# Minibinder design against an ArsR family transcriptional regulator from Kocuria

Target sequence: MTSVGSTHAAALTRFGNALSEGVRTRILLSLREAPARPTDLAESLGVSKQVVSNQLACLRGCGLVEATREGRNTWYRLADPRLGGALGELLDLVVAVDPVCCSPEGCNCA

Starting binder sequence: SLKEYRAALDEFIDLLENYIKEIKKTGKYDEAALIMVWDAMDDVEEYTDSEEFWDAADKFYKSDPADVKPAEEILAAAKKLKAAL

A model of the two together, with the target as the first chain:
Amino acid sequence: MTSVGSTHAAALTRFGNALSEGVRTRILLSLREAPARPTDLAESLGVSKQVVSNQLACLRGCGLVEATREGRNTWYRLADPRLGGALGELLDLVVAVDPVCCSPEGCNCA
Amino acid sequence: SLKEYRAALDEFIDLLENYIKEIKKTGKYDEAALIMVWDAMDDVEEYTDSEEFWDAADKFYKSDPADVKPAEEILAAAKKLKAAL
Repeated sequence: MTSVGSTHAAALTRFGNALSEGVRTRILLSLREAPARPTDLAESLGVSKQVVSNQLACLRGCGLVEATREGRNTWYRLADPRLGGALGELLDLVVAVDPVCCSPEGCNCA
Repeated sequence: SLKEYRAALDEFIDLLENYIKEIKKTGKYDEAALIMVWDAMDDVEEYTDSEEFWDAADKFYKSDPADVKPAEEILAAAKKLKAAL
């Protein structure tokens, strides 16, 4: 029997792991605005195509991004349009978070 | 330009040859390598109006990523394009 706590916590943890890498997060935010090719993402983010391809592989494997071929190009986009809205809501919440308190270096919140 | 077209073909051929070699060695495909191959394939398609290449590219894209046969077919088509330069 799968309880709400164990299944939902695992799903949210996987999503959190997807967001724990800066390039992956920037790819998701870029795809929130428009579908893109790996070359376009590499140029806009200032990273190599290999780095973009590695992160897209992870995002596709997690089910957060899908690839479609339209014309003679492979376009990457958010797998579900609702993800874009959800990312927007998360941004509204987390922009107010004190970066010193909940940084990768540690959390010293009392 | 012809210089950019030659570069696109060279990159695609190199990436695709390595992709095929890894599958033959391990029996498995690498997703990041496939994404690189698809992107390089798309670059070549911007420079050529070869129906043979376009048809092979479509077959490769739609195929099982671990099946080397469609990859070998588009590799052959790419080498034909390069030889015609």

None of these binders was made or assayed, so every structure and binding effect below is a prediction.

## Step 1: D39E/D42S/A57S

The triple swap D39E/D42S/A57S scored far below the starting design, which remained the baseline. Two of the replaced residues were well-connected aspartates on the binder's second helix. Asp39 had packed against target Pro38, hydrogen-bonded to Thr39 and formed a salt bridge with Lys49. Asp42 had paired with target Arg69, rested against Asn73 and hydrogen-bonded to Thr74, including its backbone. The binder's Ala57, on the third helix, had only grazed target Arg69. The variant could not be placed reliably on the target, and no single swap could be blamed.

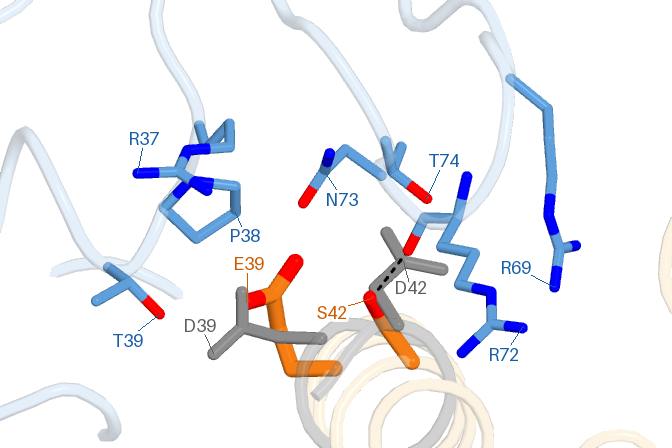
D39E and D42S near target Pro38, Thr39, Arg69 and Thr74, with old side chains in gray, new ones in orange and target residues in blue. Each close-up shows one of several predicted models, with close polar atoms joined by dashes; the text counts only contacts that most of the models share.

## Step 2: D39S

D39S alone was predicted to bind more weakly than the baseline and was dropped. Serine managed a hydrogen bond to target Lys49, but this replaced a salt bridge, and the contacts with Pro38 and Thr39 disappeared. A short, neutral side chain apparently could not serve the lysine and its neighbors at once, as the aspartate had.

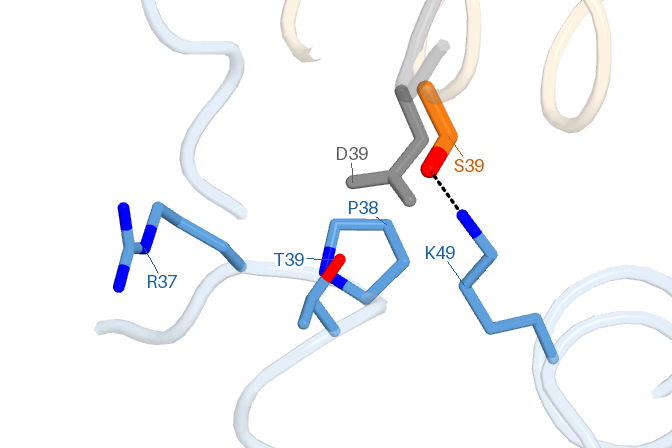
D39S shown with target Pro38, Thr39 and Lys49.

## Step 3: D39E

With D39E, the design came out far behind in the prediction, leaving the baseline unchanged. No dependable binding arrangement emerged. Glutamate keeps aspartate's charge and adds only a methylene group, so the result suggested that the space by target Pro38, Thr39 and Lys49 demanded a particular reach as well as a negative charge.

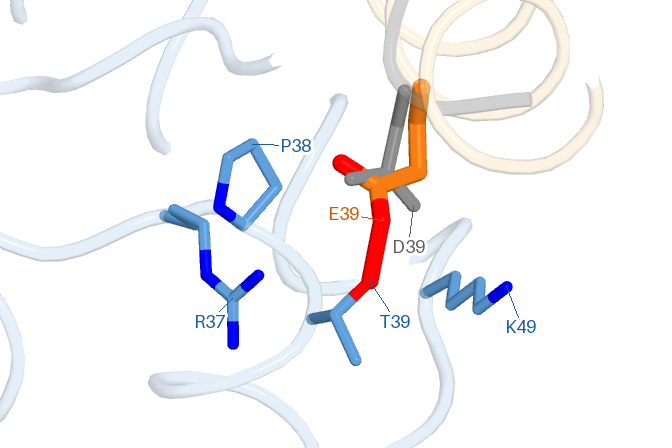
D39E beside target Pro38, Thr39 and Lys49.

## Step 4: D43N

D43N scored about level with the baseline and was not adopted. Asp43, also on the second helix, had only brushed target Lys49, and asparagine made no lasting contact with the target. The charge at this peripheral position seemed to contribute little.

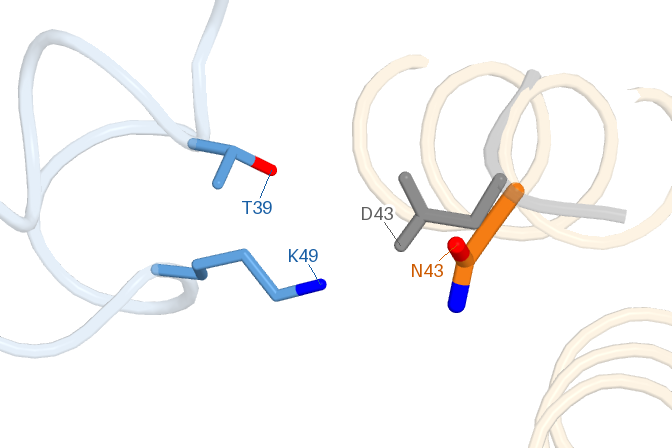
D43N with target Thr39 and Lys49.

## Step 5: E11K/D42E/E46T

E11K/D42E/E46T was computed to be strongly unfavorable and was discarded. The binder's Glu11, on the first helix, had formed a salt bridge with target Lys49, and its Glu46, on the second, another with Arg37. The swaps put a positive charge in place of the former, neutralized the latter and lengthened the acid that had held target Arg69 and Thr74. The modelled complex was too uncertain to read, and the effects could not be separated.

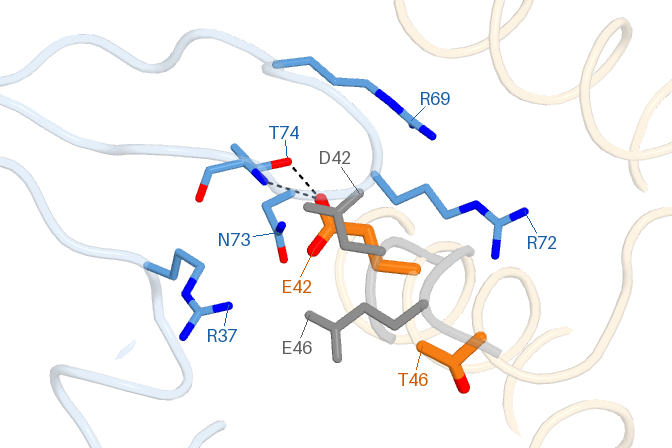
D42E and E46T near target Arg37, Arg69 and Thr74.

## Step 6: E46Q

E46Q was predicted to bind more tightly and became the new baseline. The binder gave up its salt bridge to target Arg37, and Gln46 hydrogen-bonded instead to the backbone of Arg72, in a target loop. The binder's Asp58, on the third helix, also gained a salt bridge with target Arg69. Unlike a carboxylate, an amide can donate hydrogen bonds as well as accept them. Trading the pull toward Arg37 for a loop contact may have seated the binder better around Arg69 and Arg72.

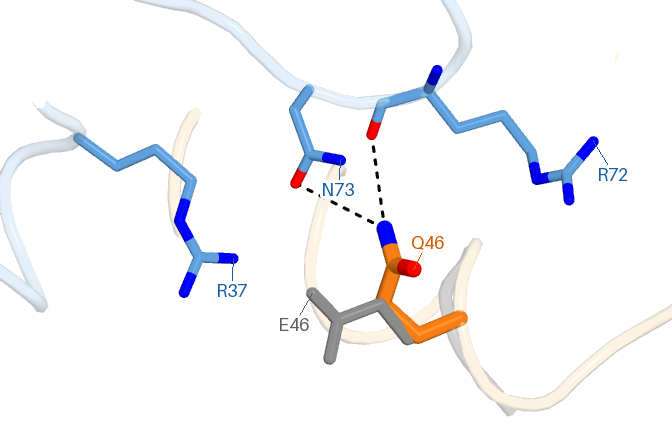
E46Q with target Arg37, Arg72 and Asn73.

## Step 7: E45P

E45P scored below the baseline and was set aside. Glu45 had formed a salt bridge with target Arg69 and lain against Arg72, whereas proline kept no regular contact. The binder also lost Asp42's packing on target Arg72 and the recently gained bonds from Gln46 and Asp58. Proline lacks the backbone NH that a helix relies on, so distortion late in the second helix could explain why the losses spread.

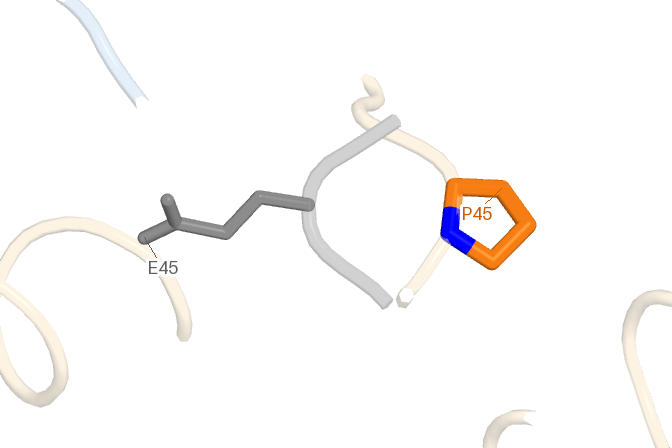
E45P, with the old binder laid onto the new pose and no target residue close enough to draw.

## Step 8: E31D/V37I/Q46E

The combination E31D/V37I/Q46E was predicted to diminish binding, so the baseline stood. On the second helix, the shorter Asp31 kept the salt bridge to target Arg60 and the contact with target Ala57, but no longer packed along the arginine. Neither valine nor isoleucine at binder position 37 engaged the target consistently. Glu46 returned to target Arg37 at the expense of the Arg72 backbone bond. Undoing step 6 was a plausible cause, though the other swaps may have contributed.

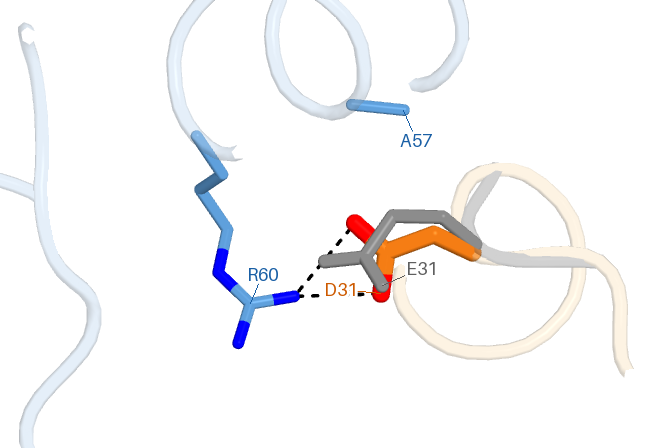
E31D beside target Ala57 and Arg60.

## Step 9: E31W/D42H/Q46N

E31W/D42H/Q46N fell far behind the baseline in the prediction and was not kept. Trp31 lay against target Ala57 and Arg60 but could not form a salt bridge. His42 touched target Arg69, Arg72, Asn73 and Thr74 and retained the hydrogen bonds to Thr74, yet lost the charge pairing with Arg69. Asn46 hardly reached target Arg72. Elsewhere, the backbone of binder Ala32 gained a bond to target Ser53, while Trp38 left target Arg60 and Asp39 left Pro38. The added contacts apparently did not make up for those lost.

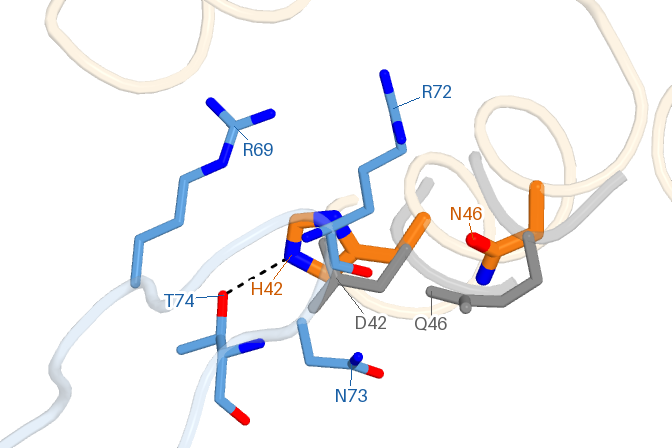
D42H and Q46N with target Arg69, Arg72, Asn73 and Thr74.

## Step 10: Y61F

Y61F made little difference to predicted binding, and the baseline kept its tyrosine. On the third helix, Tyr61 had packed against target Arg69 and hydrogen-bonded to its backbone. Phenylalanine, lacking the hydroxyl, lost that bond but lay across the strand residues Ala67, Thr68, Arg69 and Thr74. Broader packing may have offset the missing polar contact.

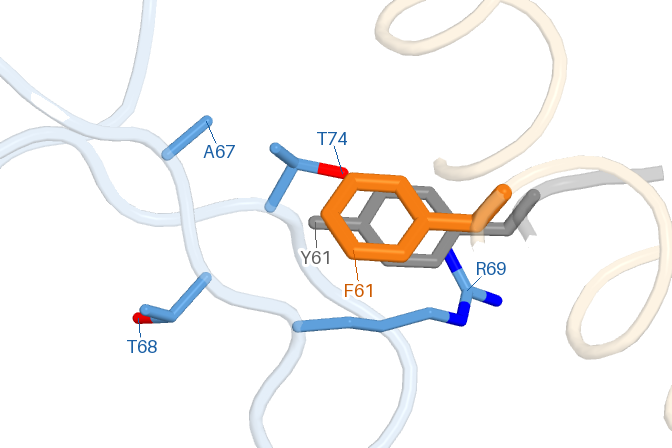
Y61F against target Ala67, Thr68, Arg69 and Thr74.

## Step 11: E45S/Q46N/W54L

E45S/Q46N/W54L came out ahead in the prediction and was carried forward as the baseline. Ser45 replaced glutamate's salt bridge to target Arg69 with a hydrogen bond, stayed against Arg72 and bonded to that arginine through its own backbone. Asn46 hydrogen-bonded to target Asn73, in place of glutamine's bond to the Arg72 backbone. On the third helix, Leu54 packed against target Arg72 as tryptophan had.

The binder loop after the second helix also joined in: the Thr48 backbone hydrogen-bonded to target Arg72, and Asp49 formed a salt bridge with it. Smaller side chains may have let the arginine settle closer to this loop, but the gain could be credited only to the three swaps together.

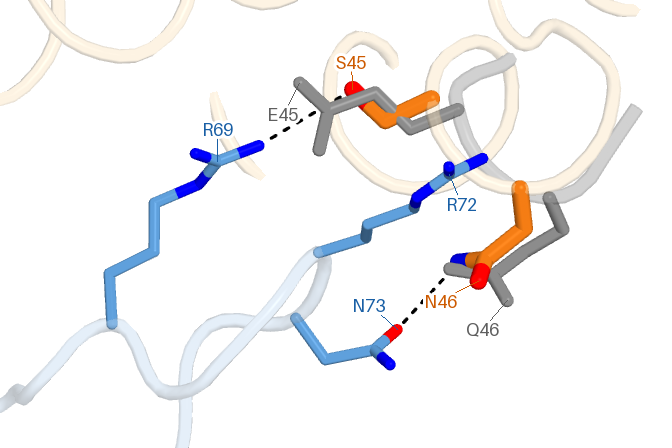
E45S and Q46N with target Arg69, Arg72 and Asn73.

## Step 12: D42Y

D42Y scored far below the new baseline and was rejected. The prediction offered no trustworthy placement for the binder. Asp42 had sat among target Arg69, Arg72, Asn73 and Thr74, where a bulky, neutral ring probably could neither fit nor reproduce the carboxylate's bonds.

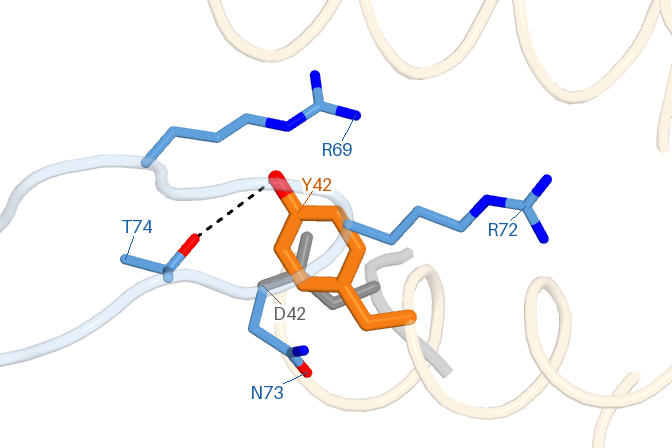
D42Y among target Arg69, Arg72, Asn73 and Thr74.

## Step 13: D42E

D42E, now on its own, was predicted to bind much more weakly, and Asp42 stayed. Glutamate preserved the hydrogen bonds to target Thr74 and the packing on Arg72 and Asn73, but missed the Arg69 salt bridge despite its charge. The backbone of binder Ala57 gained a bond to target Arg69, while Glu11, Ser45 and Asn46 lost theirs to target Lys49, Arg69 and Asn73, respectively. The extra length seemed to have nudged the binder out of register.

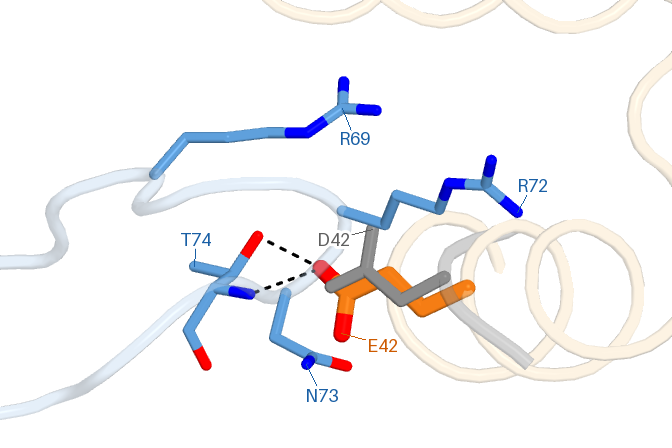
D42E with target Arg69, Arg72, Asn73 and Thr74.

## Step 14: S63G

S63G left predicted binding essentially unchanged and was not taken up. Position 63 lay in a binder loop, where neither serine nor glycine made a persistent contact with the target.

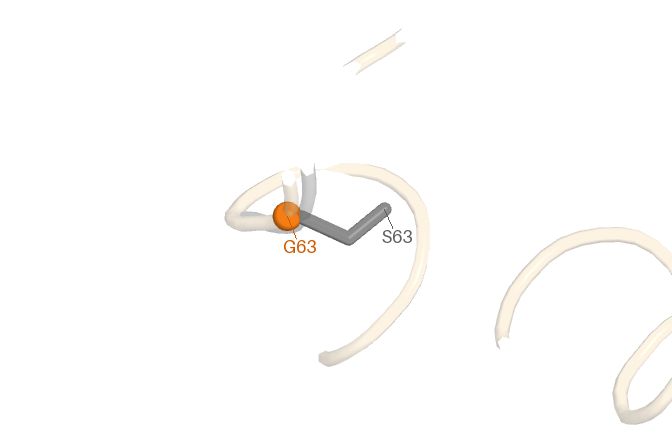
S63G, with no target residue near enough to be drawn.

## Step 15: D42Q

D42Q was computed to be highly unfavorable, and the baseline held. Glutamine hydrogen-bonded to target Asn73 and the Thr74 backbone, but lost the Arg69 salt bridge, the Arg72 packing and the other bond to Thr74. The binder's Glu11, Asp39 and Ser45 also lost contacts with target Lys49, Pro38 and Arg69, respectively. Together with D42E, this suggested that a side chain of this length was a poor fit whether charged or neutral.

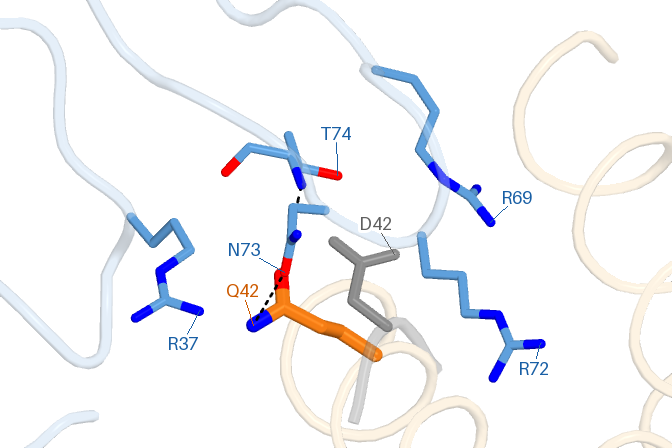
D42Q near target Arg69, Arg72, Asn73 and Thr74.

## Step 16: M36S/N46E/A57Y

M36S/N46E/A57Y was predicted to diminish binding sharply and went no further. On the second helix, Met36 had packed against target Lys49 and Ser53, whereas serine offered only a hydrogen bond to Ser53. Glu46 again paired with target Arg37, abandoning Asn73. The binder's new Tyr57 packed against and hydrogen-bonded to target Arg69, but Asp42 and Ser45 lost their bonds to that arginine, with Ser45 gaining one to the Arg72 backbone. The tyrosine may have displaced Arg69 from its partners, although no swap was isolated here.

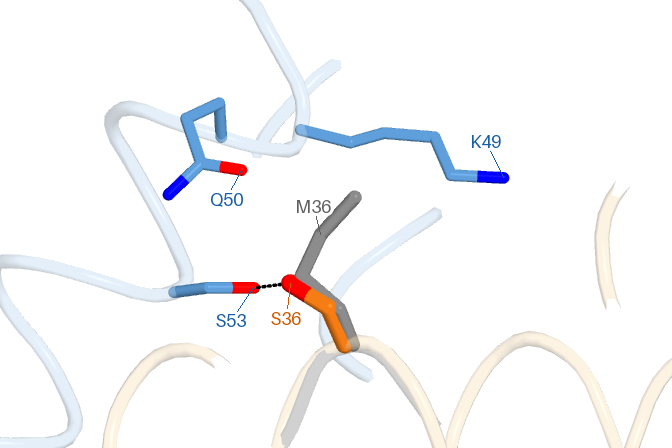
M36S beside target Lys49, Gln50 and Ser53.

## Step 17: Y61F

Applied to the updated baseline, Y61F again scored about the same, and tyrosine was retained. Tyr61 had by now hydrogen-bonded to the backbones of target Ala67 and Arg69. Phenylalanine exchanged these bonds for packing across Ala67, Thr68, Arg69 and Thr74. The binder's Asp42 gained packing on target Thr74, while Glu11 lost its salt bridge to Lys49. The ring appeared to suffice without its hydroxyl.

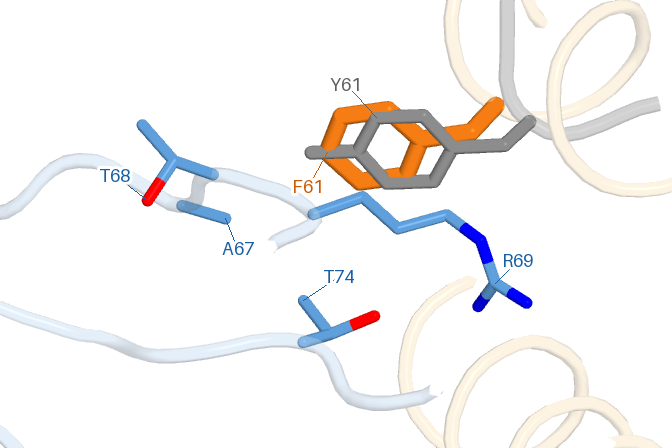
Y61F with target Ala67, Thr68, Arg69 and Thr74.

## Step 18: M41F/D42G/L54F

M41F/D42G/L54F came out far behind in the prediction and did not replace the baseline. Phe41, on the second helix, only skimmed target Arg69 and Arg72, and Phe54 packed on Arg72 as leucine had. Gly42 lost the bonds to target Arg69 and Thr74. The binder's Ile35 and Asp39 gained contacts with target Pro38 and Thr39, respectively, but Glu11 and Met36 lost theirs with Lys49, and Trp38 left Arg60. Removing the aspartate was the likeliest cause, given the earlier single swaps there.

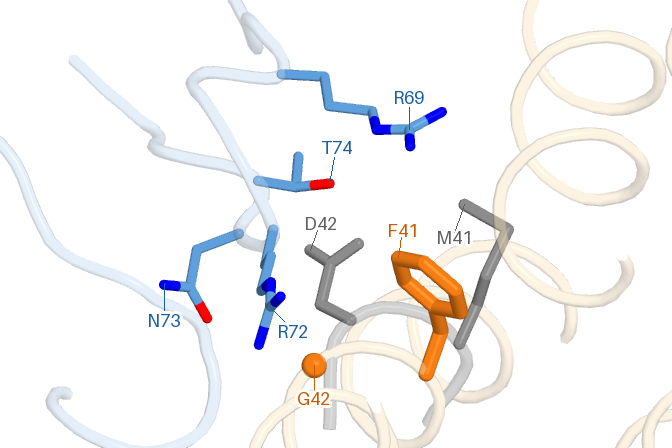
D42G and M41F near target Arg69, Arg72, Asn73 and Thr74.

## The resulting design

The best design came from step 11 and differed from the start by E45S/E46N/W54L. It scored far above the starting binder, and its interface was predicted with confidence.

Final sequence: SLKEYRAALDEFIDLLENYIKEIKKTGKYDEAALIMVWDAMDDVSNYTDSEEFLDAADKFYKSDPADVKPAEEILAAAKKLKAAL

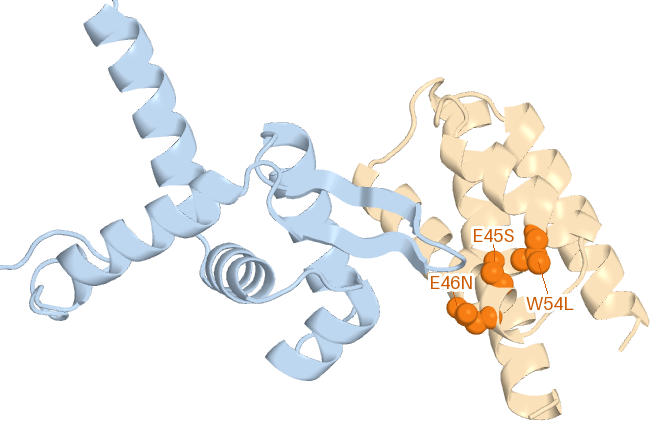
The whole final complex, with the target in pale blue, the binder in pale orange and the side chains that differ from the start as orange spheres.

## What the predictions favored for this target

The predictions favored aspartates at binder positions 39 and 42, the first facing target Pro38, Thr39 and Lys49, the second Arg69 and Thr74. Every variant that replaced either scored below its baseline, and even glutamate was strongly disfavored at each, so length appeared to matter alongside charge.

Around target Arg69, Arg72 and Asn73, the preferred combination was a small polar Ser45, a neutral amide at 46 and Leu54, supported by binder Thr48, Asp49 and Asp58. Binder position 61 accepted either tyrosine or phenylalanine against the target's strands, while the swaps at 43 and 63 mattered little.

Against the target's helices, the best design kept Ile35 packed on target Ser53, Leu56 and Ala57, reaching strand residue Tyr76 as well. Binder Ala32 met Asn54, Glu11 and Met36 met Lys49, and Glu31 and Trp38 met Arg60. None of these was changed alone, so their individual importance remained uncertain.

Besides replacing either aspartate, the predictions argued against proline at 45 and glutamate at 46. The latter's salt bridge to target Arg37 looked attractive, yet the binder scored higher when a neutral amide there engaged the Arg72 region instead.